Client: The target is the CpXC domain-containing protein from Floccifex: MELTKIVCPKCQHKNTNKIFKQVTVDHLEKILNQSLFKFKCRQCGYEALLDYSLQYQDDDKKIVIYYVTNPEELNEVMDLLEDETVICETKGYICRVVCSQEDLIEKINIFNSGRDDRIIEIIKVFFYKQIQNEFQVDAIRYKDNEIQFYYQGFKQGSIPFEDSLYEQVSKQYPNLKQDVRIDFDWAVEAIL

The starting minibinder is: MSNIEILFLYYILLVRFGAEDEFIENLPNIETLEEGEEYVRPLFKRVGASEEKIEEAVEKARQ

Consultant: Every structure and binding outcome here is a computed prediction, not a measurement.

Client: What's the verdict on the binder substitutions I4S+F8Y+I24S?

Consultant: Unfavourable, with far weaker predicted binding. In the template, our best design so far, I4 and F8 rest on target F126 and V169, and I24 meets target L165. The candidate can't be placed reliably, plausibly because all three substitutions bring hydroxyls to an oily surface.

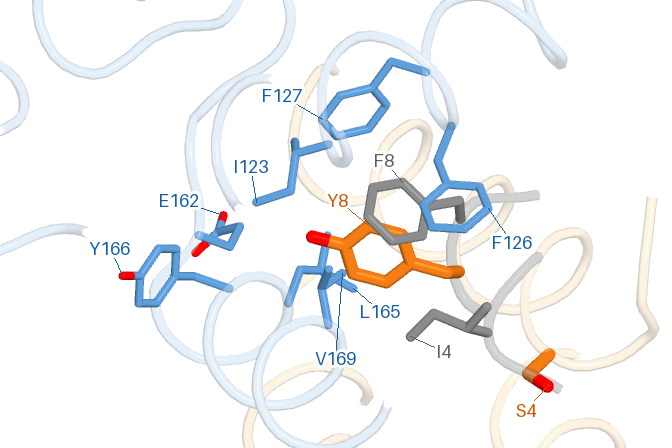
F8Y and I4S overlaid on the template's pose, with old side chains gray, new ones orange, and target residues, including F126 and V169, blue. Throughout, dashed lines are the polar contacts of just the one model drawn; the text follows the consensus of the predictions, so the two can differ.

Client: Briefly, how does F8L+L9H+I12K change binding?

Consultant: It sharply erodes predicted binding. The template's F8 and I12 both lie against target F127, and L9 against target Q130. No dependable arrangement emerges; removing a ring and adding a charge probably suits this hydrophobic patch poorly.

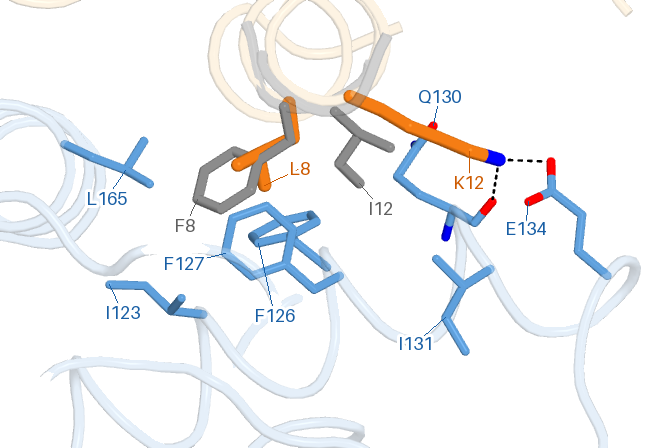
F8L and I12K beside target I123, F126, F127 and Q130.

Client: How does F8Y+L9A+Y11R+D21Y alter recognition of the target?

Consultant: Predicted recognition worsens greatly. The template's Y11 touches target F127, I159 and L165 and hydrogen-bonds to P160 and E162. Arginine may replace that ring badly, but the candidate's position is too uncertain to assign blame.

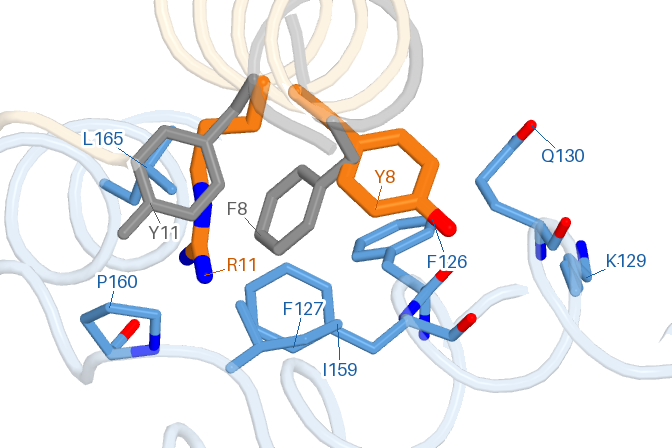
Y11R and F8Y overlaid on the template's pose, near target F127, I159 and L165.

Client: What's the verdict on L7R+Y11R+I12D?

Consultant: Unfavourable: binding is expected to fall steeply. Originally L7 meets target Q168, while Y11 and I12 cover target F127 and I159. The new contacts are unresolved, but burying charges against those nonpolar residues would likely be costly.

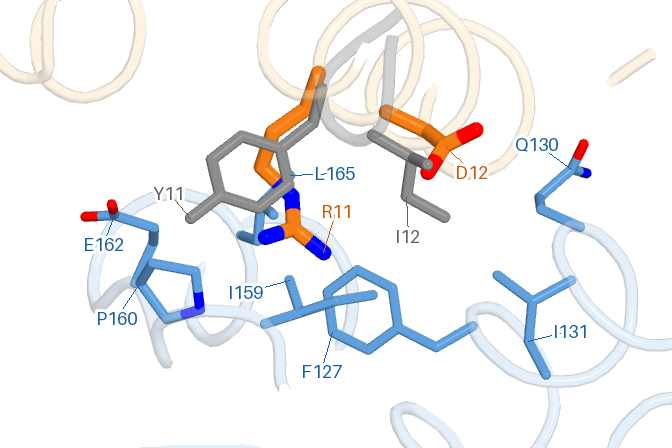
Y11R and I12D overlaid on the template's pose, near target F127 and I159.

Client: How does F8Y+I12S+E25K+L27Y change binding?

Consultant: It badly erodes modelled binding. Y8 keeps its neighbours and adds a hydrogen bond to the backbone of target L165, Y27 keeps leucine's partners, and position 25 stays out of contact. S12, however, loses target F127 and I159, which may account for part of the drop.

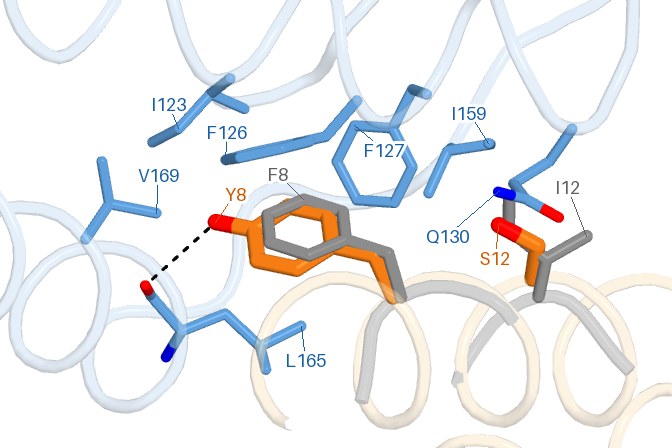
F8Y and I12S with target F127, I159 and L165.

Client: How does I12S+L14I+L27Y+L43I alter recognition?

Consultant: Predicted recognition worsens. Again S12 retains only target Q130, and Y27 now just grazes target S164 and Q168. Positions 14 and 43 lie off the interface. Serine seems too small and polar to replace isoleucine here.

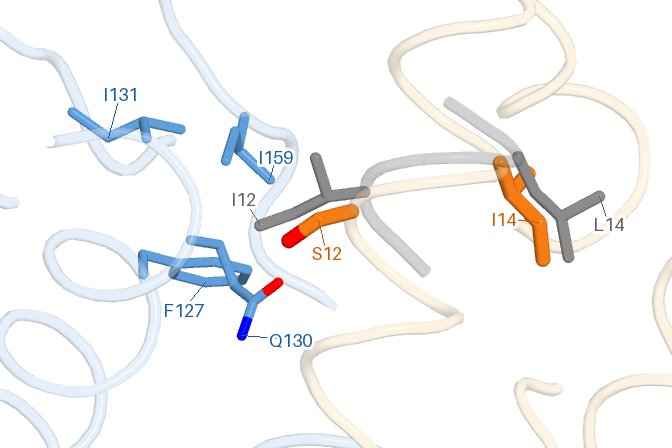
I12S and L14I with target F127, Q130 and I159.

Client: What's the verdict on L7V+L9Y+I12V+A57I?

Consultant: Favourable: predicted binding improves, and this becomes the template. Unlike serine, V12 holds target F127, though it loses I159. Y9 keeps target Q130, V7 eases away from target Q168, and position 57 makes no contact. These contacts don't explain the gain.

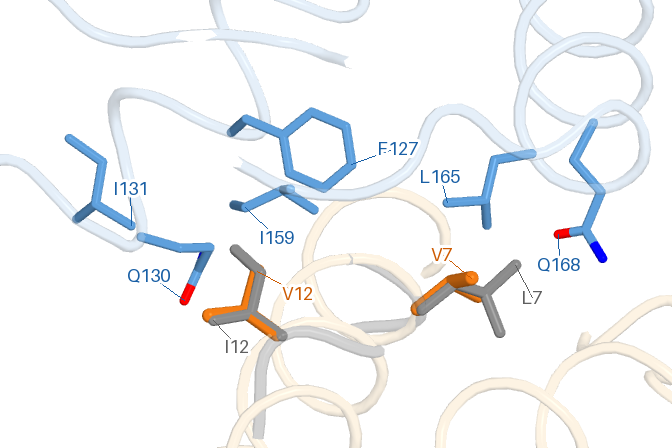
I12V and L7V with target F127, Q130 and Q168.

Client: How does L13K+L33P+G36M change binding?

Consultant: It boosts predicted binding, so all three join the template. None of these positions steadily touches the target, before or after. An effect on the binder's own fold is possible, but that is conjecture.

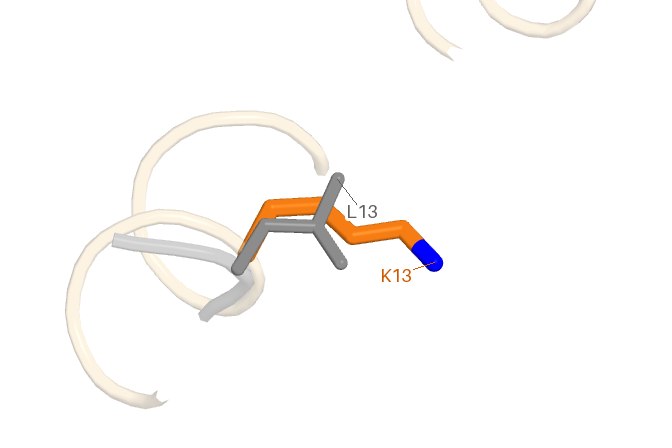
L13K, with no target residue close enough to show.

Client: How does Y9L+V12P+R16E+E56Q alter recognition?

Consultant: Modelled recognition becomes far worse. R16E removes the salt bridge to target E134, L9 only brushes target Q130, and P12 trades target F127 for I131 and I159. Proline, lacking a backbone amide hydrogen, may also distort the first helix. Position 56 remains off the interface.

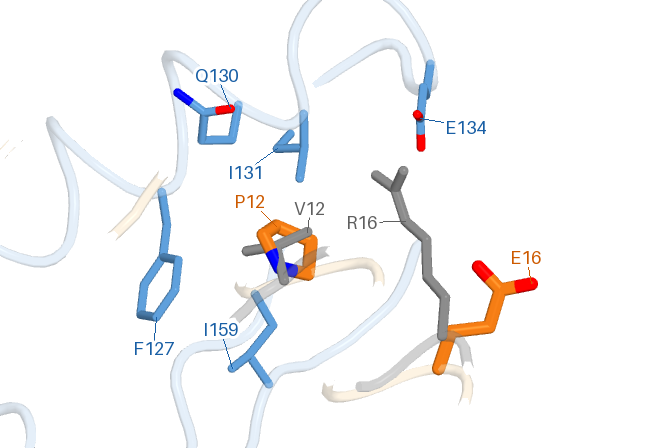
V12P and R16E with target F127, I131 and E134.

Client: What's the verdict on I4L+E5N+E20D?

Consultant: Unfavourable, with much weaker predicted binding. L4 keeps isoleucine's partners, but neutral N5 loses the salt bridge to target K129, and D20 gives up a glancing contact with target P160 and E162. Binder I24 and L27 each lose a partner too, so the damage may be shared.

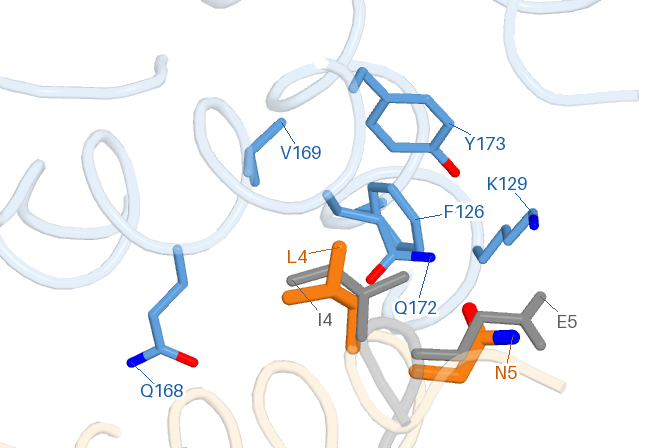
I4L and E5N with target F126, K129 and V169.

Client: How does F17Y+E20S+Y39F+V47A change binding?

Consultant: It boosts computed binding, giving a new template. None of the new side chains steadily contacts the target, but E20S removes a negative charge near target E162, perhaps easing repulsion. Binder I24 gains a backbone hydrogen bond to target S164, while Y11 loses its bond to target E162, which therefore looks dispensable.

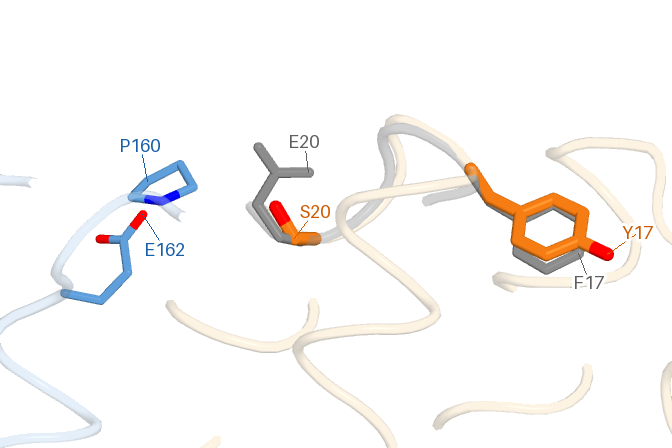
E20S and F17Y with target P160 and E162.

Client: How does F8L+Y9H+R16M+L27K alter recognition?

Consultant: Predicted recognition deteriorates sharply, and the binder sits differently. L8 leaves target I123, F126, L165 and V169 for a site including I131 and F149, while M16 meets target E162 instead of E134. Losing both the ring and the salt bridge may unmoor the helix.

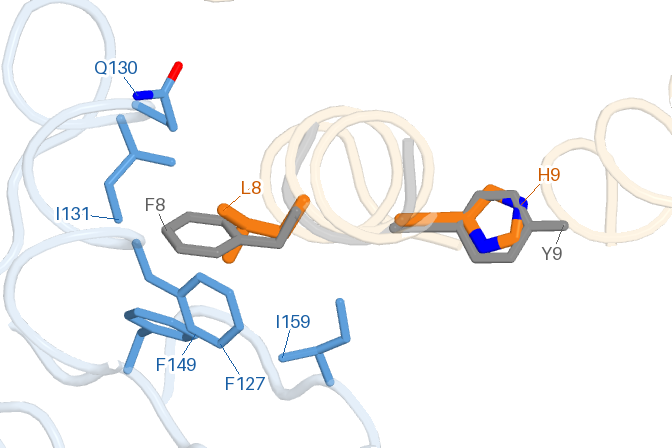
F8L and Y9H near target F127, F149 and I159, with the old binder overlaid on the new pose.

Client: What's the verdict on I4V+E5Q+V12T+I24L?

Consultant: Unfavourable: predicted binding drops heavily. V4 loses target Q168 and V169, Q5 the bridge to target K129, T12 target F127 and I159, and L24 target S164. Each substitution looks conservative, yet each sheds contacts.

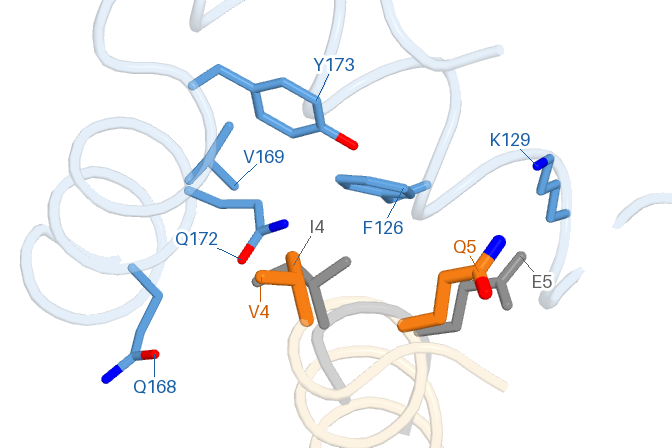
I4V and E5Q with target F126, K129 and V169.

Client: Briefly, how does E5Q+V7I+L27G+P28Y change binding?

Consultant: It severely erodes expected binding. The bridge to target K129 goes again, glycine gives up L27's contacts, and I7 remains peripheral. Y28 hydrogen-bonds to target S164 and leans on L165, but binder I24 loses both partners, suggesting that the new ring displaces it.

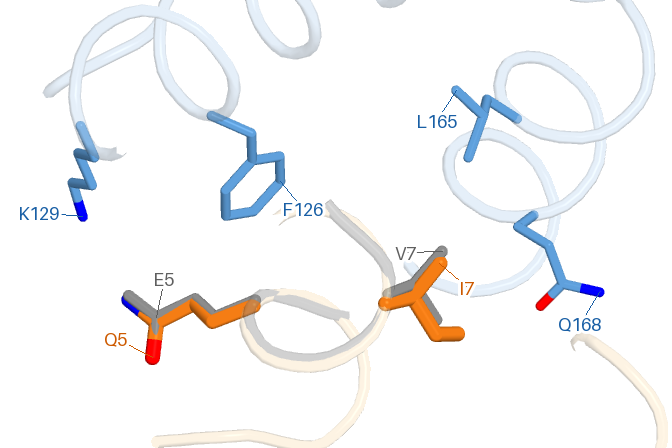
E5Q and V7I with target F126, K129 and L165.

Client: How does F8Y+R16K+P33E+V58I alter recognition?

Consultant: Predicted recognition worsens. Y8 again bonds to the backbone of target L165, K16 preserves the bridge to target E134, and positions 33 and 58 make no contact. Binder I24 and L27 lose target S164, so accommodating the hydroxyl may disturb the second helix.

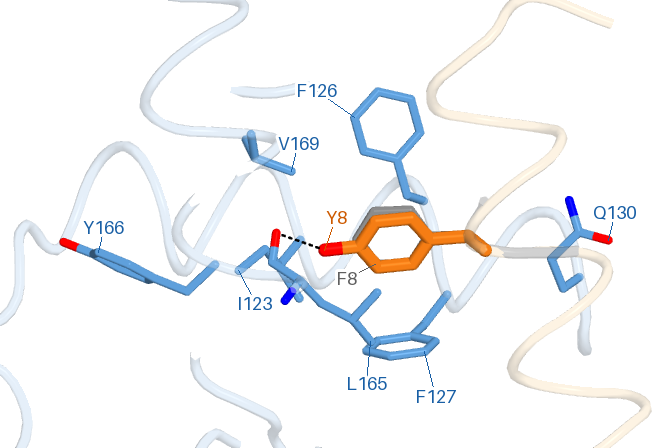
F8Y among target I123, F126, F127, L165 and V169.

Client: What's the verdict on I4Y+I24E+L27M?

Consultant: Unfavourable, with far weaker modelled binding. Y4 loses target Q168 and V169, and M27 keeps only target S164. E24 hydrogen-bonds to the target's backbone but leaves L165 and brings negative charge beside E162. Repulsion and lost packing probably outweigh the new bonds.

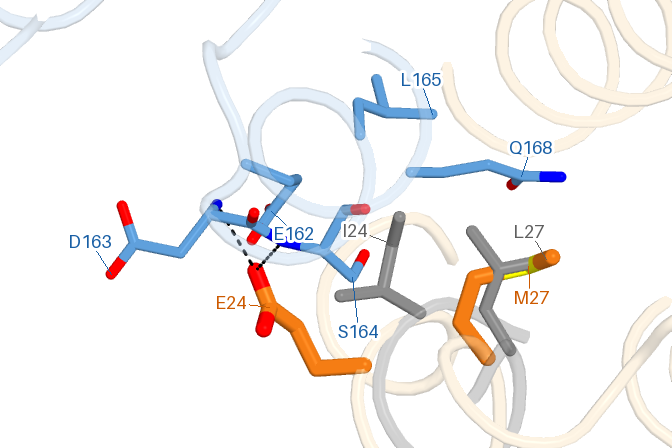
I24E and L27M with target E162, S164 and L165.

Client: How does E5L+V7I+Y11L+L27K change binding?

Consultant: It erodes predicted binding. L5 cannot pair with target K129, and L11 keeps target F127 and I159 but loses E162, L165 and the bond to P160. I7 settles against target L165, and K27 bonds to target S164 and Q168, apparently without compensating.

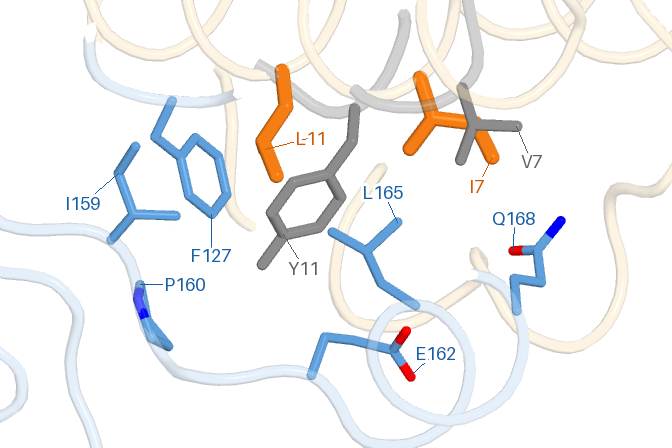
Y11L and V7I with target F127, I159, P160 and L165.

Client: How does E5S+Y9T+V15L+R16K alter recognition?

Consultant: Computed recognition worsens. T9 gains a hydrogen bond to target Q130, L15 adds target I159, and K16 still pairs with target E134. However, S5 forfeits the bridge to target K129, and Y11 switches its hydrogen bond from target P160 to E162; either could contribute.

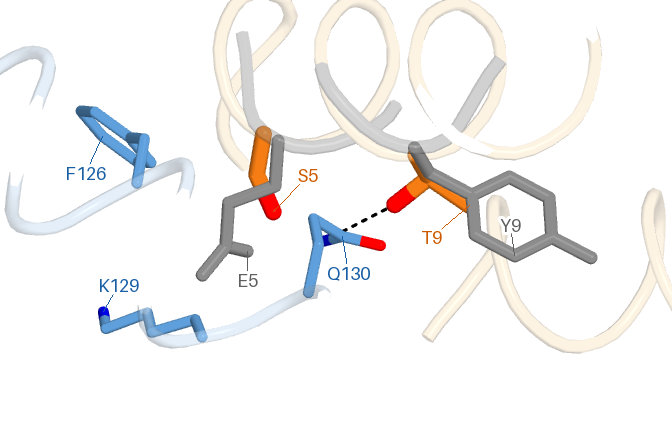
E5S and Y9T with target F126, K129 and Q130.

Client: Which design comes out best overall?

Consultant: The template combining L7V+L9Y+I12V+A57I, L13K+L33P+G36M and F17Y+E20S+Y39F+V47A, predicted to bind far better than the start: MSNIEIVFYYYVKLVRYGASDEFIENLPNIETPEEMEEFVRPLFKRAGASEEKIEEIVEKARQ

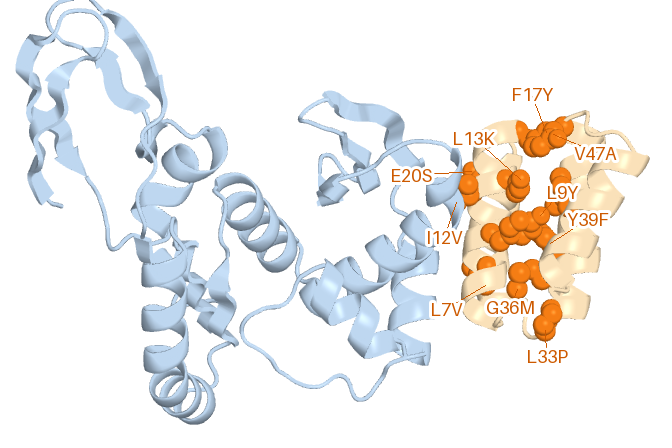
The final complex, with the target pale blue, the binder pale orange and substituted side chains as orange spheres.

Client: So what does this target want from a binder?

Consultant: The predictions favour a hydrophobic face on the first helix: I4 against target F126 and V169, F8 amid target I123, F126, F127, L165 and V169, and valine or isoleucine at 12 on target F127. Y11 supplies both a ring and a hydrogen bond to the backbone of target P160. Around that core, Y9 rests on target Q130 and V15 on target P160, while acidic E5 pairs with target K129 and basic R16 with target E134. On the second helix, aliphatic I24 and L27 together cover target S164, L165 and Q168.

The predictions argue against polar residues or proline at 12, replacing F8 or Y11, breaking either salt bridge, and placing acids near target E162. Extra hydrogen bonds seem a poor trade for lost packing. Because the substitutions all come in groups, each preference remains an inference.